Researcher: How does a binder cover a greasy patch, with an exposed tryptophan and several leucines, while also satisfying the charged residues around it? That is the problem at this site on inositol monophosphatase from Planctomycetota.

The target sequence is: MQDELIRSLARKAPAVLRWAGSIARELRKHNVAIEGKSSGSVQTDALTLADLTVQDLVINALRDLDPLFLECRVEAEETTGDLDRFATSSEWVLSLDPIDGTRAFRDKTNNGYAVMLHLRNRETVVYSLIYLPEEGREGTWVEVRDGHVRCGADHWGMSATEAIKEITPVDPTMRPDSPNIYLIGFQKRDVQRAEEVTGLGLKGFAPDEMPGSIYPLLSTGEFGGSLIHSPNVYDYPVSLQIVRALGGESIWVHNQQPVNFSETWMDDRADMLRLPGIIATSTNRETLHRLAELAKDWNPNRYDGD

The starting design, a minibinder of 63 residues, is: MLEELVEFLSKLAKAAWKKYEKEMDGKSEGARERYEKLVLKIIEEAMKFAEEKEEEKKKKKKK

A model of the two together, with the target as the first chain:
């Protein structure tokens, strides 16, 4: 079952993400405004429309592409799409982040936004697919499959699936061992926590300091890891799969056990499903332990004191 | 309105995808430009739909 799901996703999902990503890119490019009842800026309206539309397109494509996908539960950040067609109980979850990197998308500070899809079970992530429509000339793929990380340029002269196959997998022995660590989820303290990581002799990056999407940066070795409070289940699990494929790990700081997906909570403030606690992730196991030691006494509650 | 616009845009995008699936499967050097033209056309139609819905609401409120 799981291997069949992975094979079918790898064959069929790339074209869908390329299509959905193109819709997002054009909505962003043209600053499409929602008439009269705008709750904010034109950029916010374009983001809202892109999120809802991309989710609708991807969910409905998955519904139609293979009956096997209907045997999965779906976790999606938005509400659009024919979500009720998917299983209500299953060990497999298809998880969708229709627009990851919403600040980059909205504010146009960089092109580090993506359409993100992954398949997981209760223990780990087993397939990840990320399309960054505006990273590089023709867009950029990140795929994690069968222990291989592919991160590279899209080529529209090929099918999406063929373009991904032409990407040479990341060689862990040639990948740089970067001291750069992404930090998010500490609310008003994100900058302070990044400075504490820098104090170890690493380099901490708060969200506004990031040069782009963490997923290609982590894949290529420009970043070595992350330290995230209560990550959501739509995007973070892809980092876990990348790191494990490259010889590293993702652990809960408080008990230093490998992360799994048996426990989640609904964050009603953010309307997001989250993992509990503070999670350290790194391709370097020494760095991983240093991050865990640093954060062992940090507040385990996401919203306490804010 | 937003829900109606998303439904309309998604319906157009889905129909266009089904029609051009083989052409968009990496068949030529110009595939991206054709895709961009198609997406722009879809967005333009969605914006016309939104304008028509806004005019209908204004007529209702004036009554």
């Amino acid at each position: 079952m799981q291997d069949e799901l992975i094979r079918s996703l790898a064959r069929k999902a790339p074209a869908v993400l390329r299509w959905a990503g193109s819709i997002a890119r054009e909505l962003r490019k043209h600053n499409v405004a929602i008439e009269g009842k705008s709750s904010g800026s034109v950029q916010t309206d374009a983001l809202t429309l892109a999120d809802l539309t991309v989710q609708d397109l991807v969910i409905n494509a998955l519904r139609d592409l293979d009956p096997l996908f209907l045997e999965c539960r779906v976790e999606a950040e938005e509400t659009t799409g024919d979500l009720d067609r998917f299983a209500t109980s299953s060990e497999w979850v298809l998880s969708l982040d229709p627009i990851d990197g919403t600040r980059a998308f909205r504010d146009k500070t960089n092109n580090g936004y993506a359409v993100m899809l992954h398949l997981r079970n209760r223990e780990t992530v087993v397939y990840s697919l990320i399309y960054l429509p505006e990273e590089g000339r023709e867009g950029t793929w990140v795929e994690v499959r069968d222990g291989h990380v592919r991160c590279g340029a899209d080529h529209w002269g090929m099918s999406a699936t063929e373009a991904i196959k032409e990407i040479t997998p990341v060689d862990p022995t040639m990948r740089p061992d970067s001291p750069n660590i992404y930090l998010i989820g500490f609310q008003k303290r994100d900058v302070q926590r990044a400075e504490e990581v820098t104090g170890l002799g690493l380099k901490g990056f708060a969200p506004d300091e990031m040069p782009g999407s963490i997923y290609p940066l982590l894949s290529t070795g420009e970043f070595g890891g992350s330290l995230i409070h209560s990550p959501n289940v739509y995007d973070y699990p892809v980092s876990l799969q990348i790191v494990r494929a490259l010889g590293g790990e993702s652990i809960w700081v408080h008990n230093q056990q490998p992360v799994n997906f048996s426990e989640t909570w609904m964050d009603d403030r953010a309307d997001m499903l989250r993992l509990p606690g503070i999670i350290a992730t790194s391709t370097n196991r020494e760095t991983l332990h240093r991050l865990a030691e640093l954060a062992k006494d940090w507040n385990p509650n996401r919203y306490d004191g804010d | 309105m937003l829900e109606e616009l998303v439904e309309f845009l998604s319906k157009l995008a889905k129909a266009a995808w089904k029609k051009y699936e083989k052409e968009m499967d990496g068949k030529s050097e110009g595939a991206r430009e054709r895709y961009e033209k198609l997406v722009l056309k879809i967005i333009e139609e969605a914006m016309k739909f939104a304008e028509e819905k806004e005019e209908e609401k204004k007529k209702k409120k004036k009554k």

Modeller: Every structure and binding change here is a computed prediction, and none is an experimental observation. The binder lays two helices across target W19, I23, L27, L49 and L52, with target R18, R25, E26 and D56 nearby. Each variant is made from, and compared with, the best design so far, called the reference. Edits always name binder residues.

Researcher: Is binding up, down or flat after V6F?

Modeller: Up, in the prediction. On the binder's first helix, V6 touches only target L52, whereas F6 also reaches T53, D56 and T80. The ring probably covers surface that valine is too short to reach. Binder K14 also trades its salt bridge to target D64 for contact with D56. This variant becomes the reference.

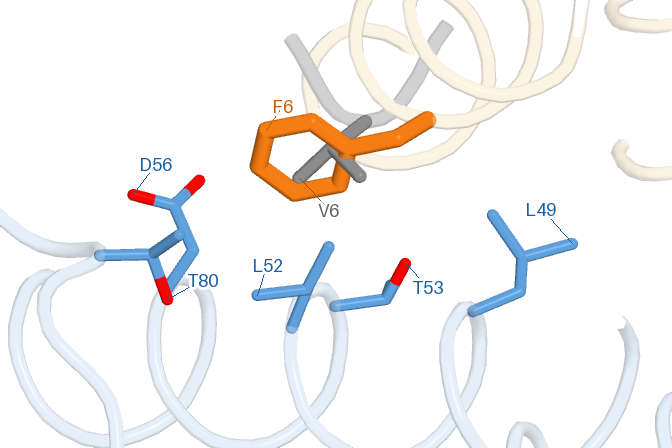
V6F is shown with the old side chain gray, the new one orange, and target L49, L52, T53, D56 and T80 blue. These views use one predicted model apiece and draw its polar contacts as dashes; the description keeps to bonds found in a majority of the models.

Researcher: Can the A13I variant out-bind the reference?

Modeller: No, it is predicted to fall far short. Binder A13, in the first helix, makes a backbone hydrogen bond to target W19. Isoleucine contacts target W19 and I23 but loses that bond, and binder K14 loses packing too. The branched side chain probably holds the helix away from the surface.

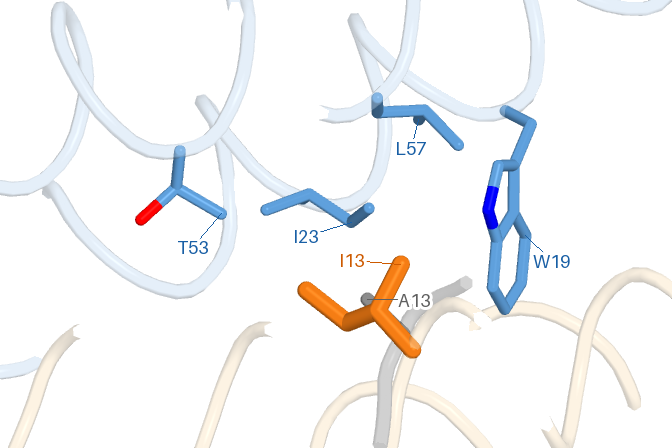
A13I is shown with target W19, I23, T53 and L57.

Researcher: Does L9E with K14R impair binding?

Modeller: Yes, predicted binding is badly impaired. Binder L9 lies against target L27, L49 and T53, while glutamate keeps only T53, adding a hydrogen bond to it. Further along the first helix, R14 retains lysine's salt bridge to target D56 but leaves L57. Placing a charge among leucines is a likely cost, though this pair alone cannot assign blame.

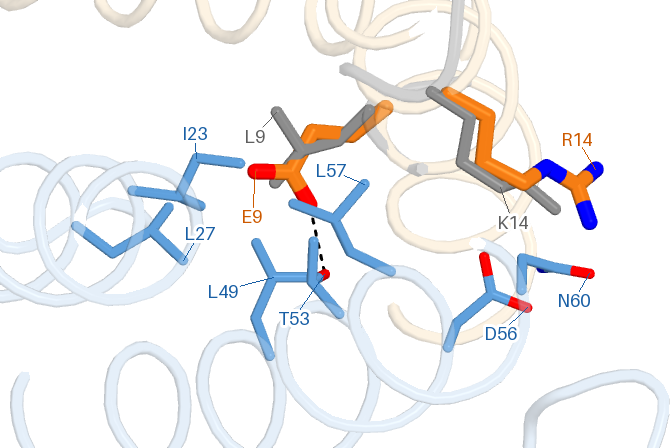
L9E and K14R appear with target L27, L49, T53, D56 and L57.

Researcher: Good or bad for binding: K14L with I42L?

Modeller: Neither, as modelled. Binder L14 keeps target L57 and N60 but gives up the D56 salt bridge, and binder S10 loses its hydrogen bond to that aspartate. On the second helix, L42 meets target W19 as isoleucine does. Those polar links may be dispensable here, or the edits may offset each other.

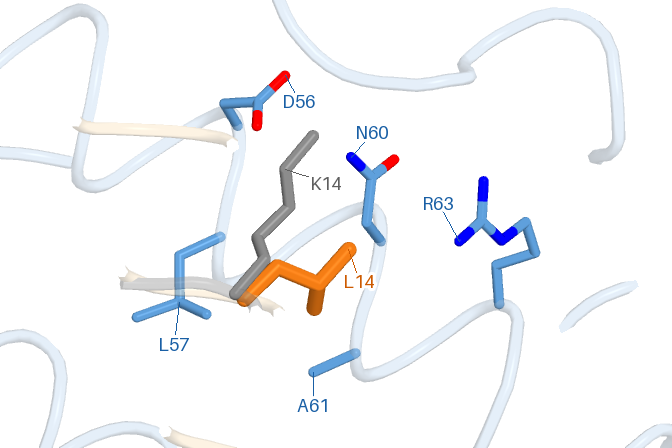
K14L is drawn beside target D56, L57 and N60.

Researcher: Up, down or flat: binding after L9F?

Modeller: Flat, by prediction. Binder F9 keeps leucine's contacts with target L27, L49 and T53 and adds I23. The patch seems to accept a larger hydrophobic group without rewarding it, so the reference keeps leucine.

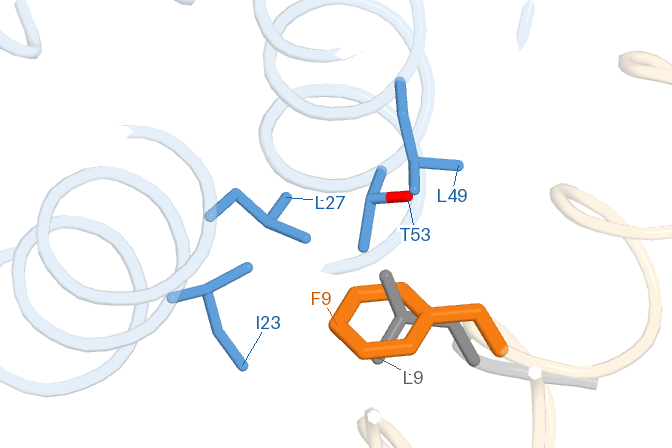
L9F is shown among target I23, L27, L49 and T53.

Researcher: Can the variant with F6Y and E51P out-bind the reference?

Modeller: No, its computed binding falls short. Binder Y6 touches the same target residues as phenylalanine, while P51 loses a salt bridge to the binder's own K37. Proline may disturb the second helix, or the tyrosine hydroxyl may be costly to bury. The variant cannot separate the two.

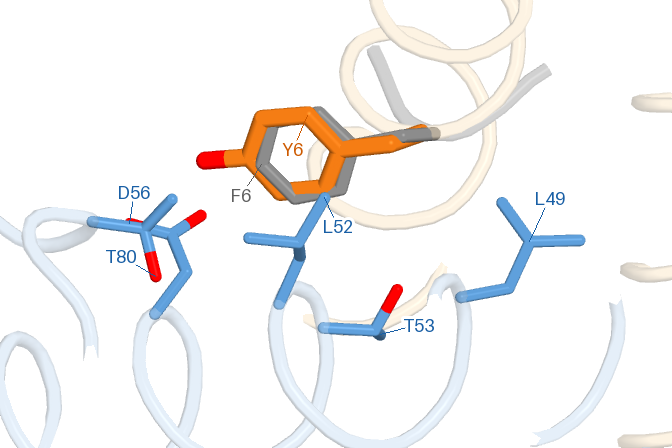
F6Y appears with target L52, T53, D56 and T80.

Researcher: Does A16G impair binding?

Modeller: No, it improves predicted binding. Binder A16, on the first helix, rests against target W19, which glycine only grazes. However, binder A13 gains target I23, and binder Y20 gains contact with W19 and a hydrogen bond to target R18. Removing the methyl group may let the helix settle closer. A16G joins V6F in the reference.

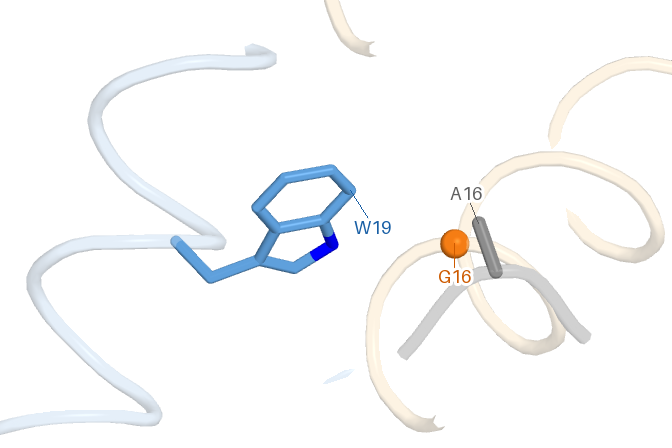
A16G is drawn next to target W19.

Researcher: Is F6W good or bad for binding?

Modeller: Very bad, according to the prediction. Binder W6 keeps target L52, D56 and T80 but loses T53. The larger double ring probably fits less well than phenylalanine, although that lost contact hardly explains so large a drop.

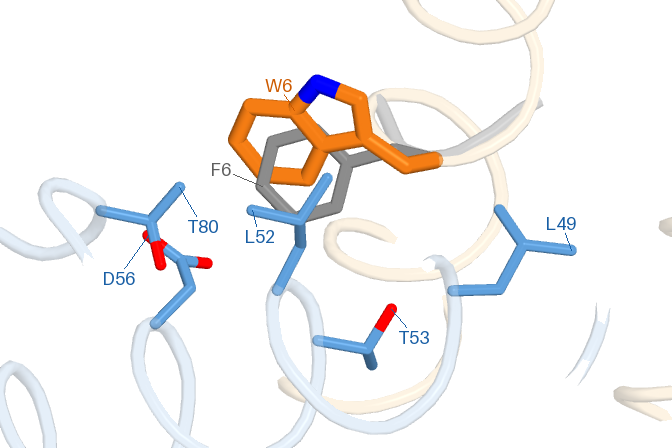
F6W is shown with target L52, T53, D56 and T80.

Researcher: Does binding go up, down or stay flat after I43F with K61N?

Modeller: Down, as computed. On the binder's second helix, F43 touches target E26, L27 and H30, just as isoleucine does. Binder position 61, in the tail, has no lasting target contact before or after. The contacts leave this loss unexplained.

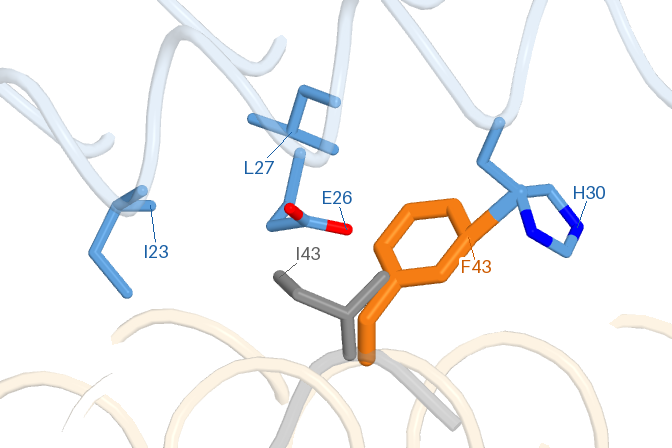
I43F appears beside target I23, E26, L27 and H30.

Researcher: Can a variant carrying S10G and Y20T out-bind the reference?

Modeller: No, it is expected to fall far short, and its position on the target is too uncertain to describe new contacts. In the reference, binder S10 hydrogen-bonds to target D56, while binder Y20 lies against target A15, W19 and W156 and hydrogen-bonds to R18. Both edits remove interacting groups from the first helix, so either could be responsible.

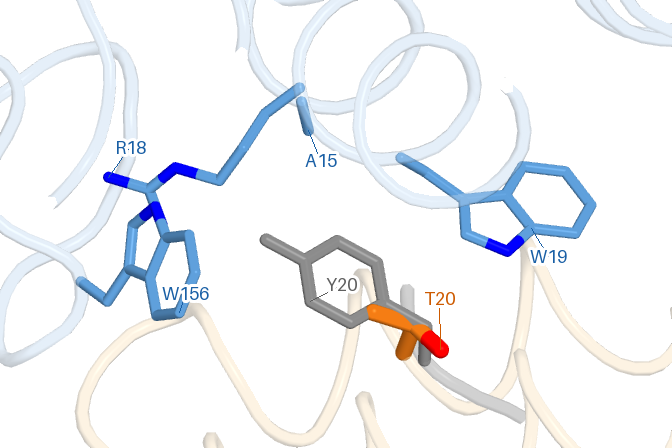
Y20T is drawn with target A15, R18, W19 and W156.

Researcher: Do D25E and R32Y together impair binding?

Modeller: No, modelled binding is left intact. In the binder's loop, E25 keeps aspartate's salt bridge to target R18 and its links to S159 and A160, and adds A15. On the second helix, Y32 keeps target W156 but loses arginine's salt bridge to E138. The changes may be minor or may cancel, and neither is carried forward.

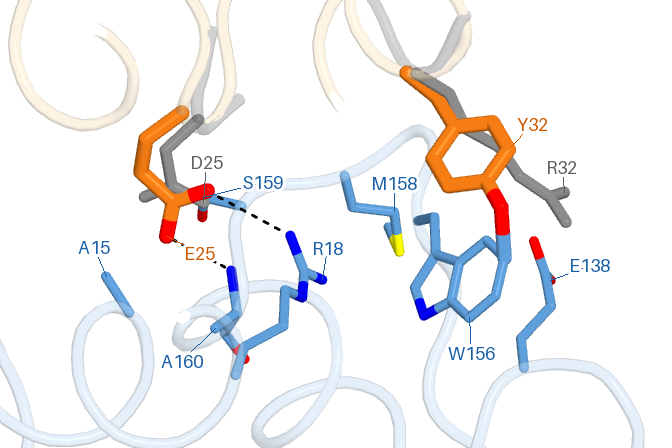
D25E and R32Y are shown with target A15, R18, E138, W156, S159 and A160.

Researcher: Good or bad for binding: W17F with Y35T?

Modeller: Good, in the prediction. On the binder's first helix, F17 keeps target A15, V16 and W19 but lets go of L57. On the second, T35 keeps target W19 and W156 but loses S22, including a hydrogen bond. Smaller side chains may ease crowding around the target's W19, but the contacts show no obvious gain and neither edit can be credited alone. Both enter the reference.

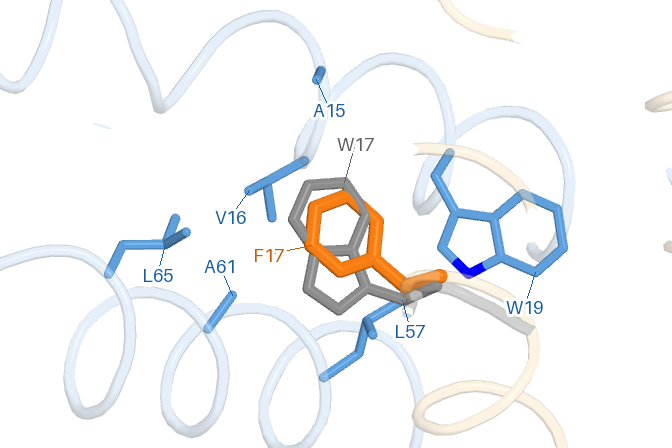
W17F appears with target A15, V16, W19 and L57.

Researcher: Up, down or flat: binding after K14R alone?

Modeller: Predicted binding is flat. Binder R14 keeps the salt bridge to target D56 and contact with N60, loses L57, and comes near the like charge of target R63. This tolerance suggests that L9E drives the earlier loss, although the reference has since changed.

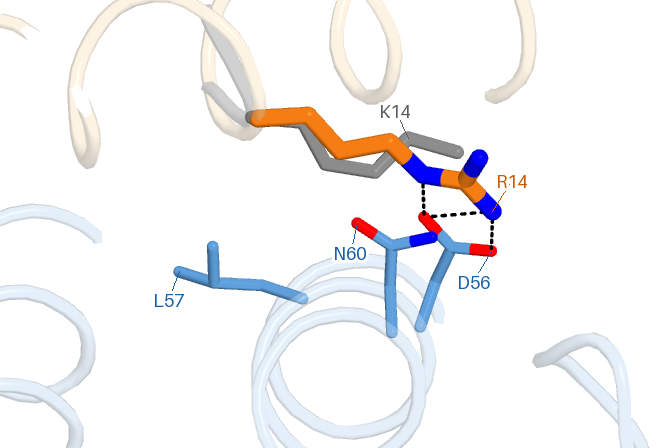
K14R is shown with target D56, L57 and N60.

Researcher: Can K14R combined with L40R out-bind the reference?

Modeller: No, the prediction is a tie. Binder R14 again pairs with target D56. On the second helix, L40 only brushes target E26 and H30, whereas R40 lies against E26. Despite the opposite charges, no salt bridge appears there.

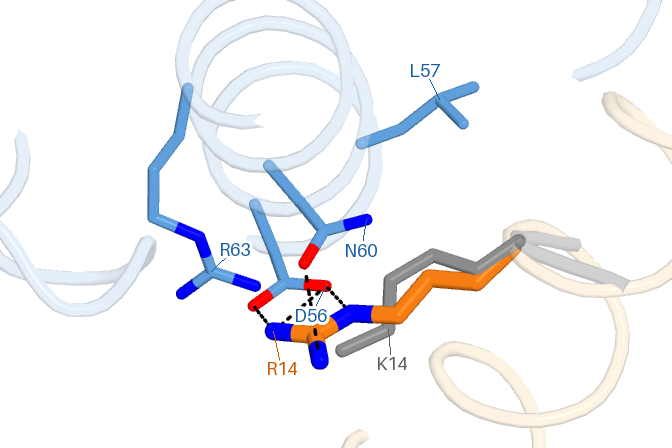
K14R is drawn with target D56, L57, N60 and R63.

Researcher: Does L40R by itself impair binding?

Modeller: No, computed binding holds steady. Binder R40 again meets target E26, and binder L2 loses target T48. Position 40 probably sits at the rim, where water weakens the attraction between charges. The reference keeps leucine.

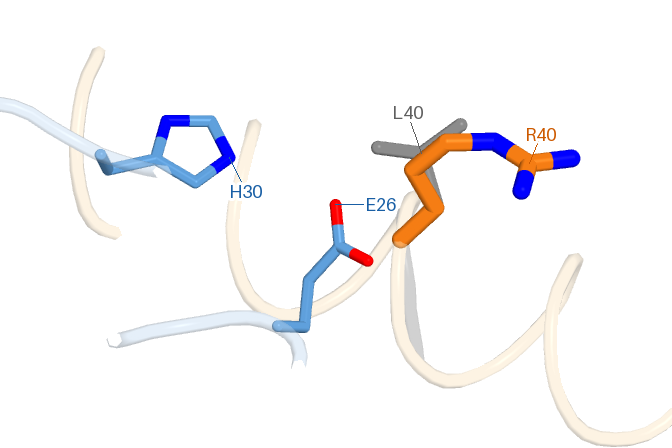
L40R appears beside target E26 and H30.

Researcher: Is I42K good or bad for binding?

Modeller: Bad, by a wide predicted margin. Binder I42 presses against target W19, while lysine finds no stable target contact. Binder L9 also loses target T53 and binder Y20 loses target A15, although binder K14 and F17 gain contacts. With leucine tolerated here alongside K14L, the position seems to need a hydrophobic side chain.

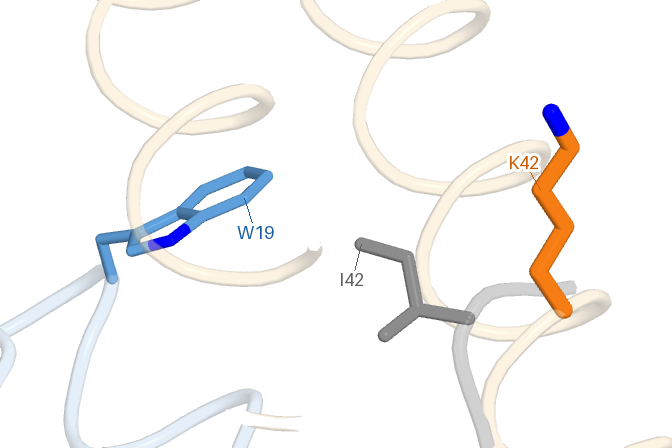
I42K is shown next to target W19.

Researcher: Which design is best overall?

Modeller: The one carrying V6F, A16G, W17F and Y35T, which has a confidently modelled interface and is predicted to bind far better than the start.

Its sequence is: MLEELFEFLSKLAKAGFKKYEKEMDGKSEGARERTEKLVLKIIEEAMKFAEEKEEEKKKKKKK

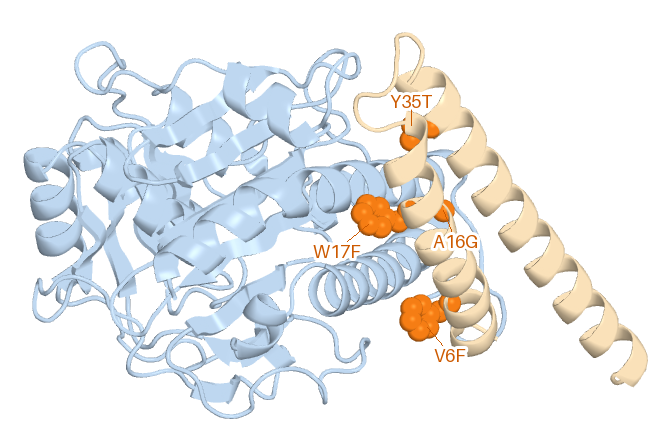
The final complex shows the target in pale blue, the binder in pale orange, and side chains that differ from the start as orange spheres.

Researcher: What does this target want from a binder?

Modeller: The predictions favor a close, largely hydrophobic fit around target W19. That means small binder residues at 13 and 16, alanine and glycine respectively, and an aliphatic one at 42. Binder F17 and T35 are favored as a pair. Over the target's leucine-rich patch, binder position 6 does best with phenylalanine, and position 9 takes leucine or phenylalanine.

Around that core, binder S10 and K14 meet target D56, and binder Y20 and D25 meet target R18. The predictions favor keeping S10 and Y20, which are only changed together, while the substitutions at binder 14, 25, 32 and 40 bring no gain. They argue against bulk at 13, tryptophan at 6, lysine at 42 and, probably, a negative charge at 9. On this surface, predicted binding seems to depend more on how well each side chain fits than on how much it touches.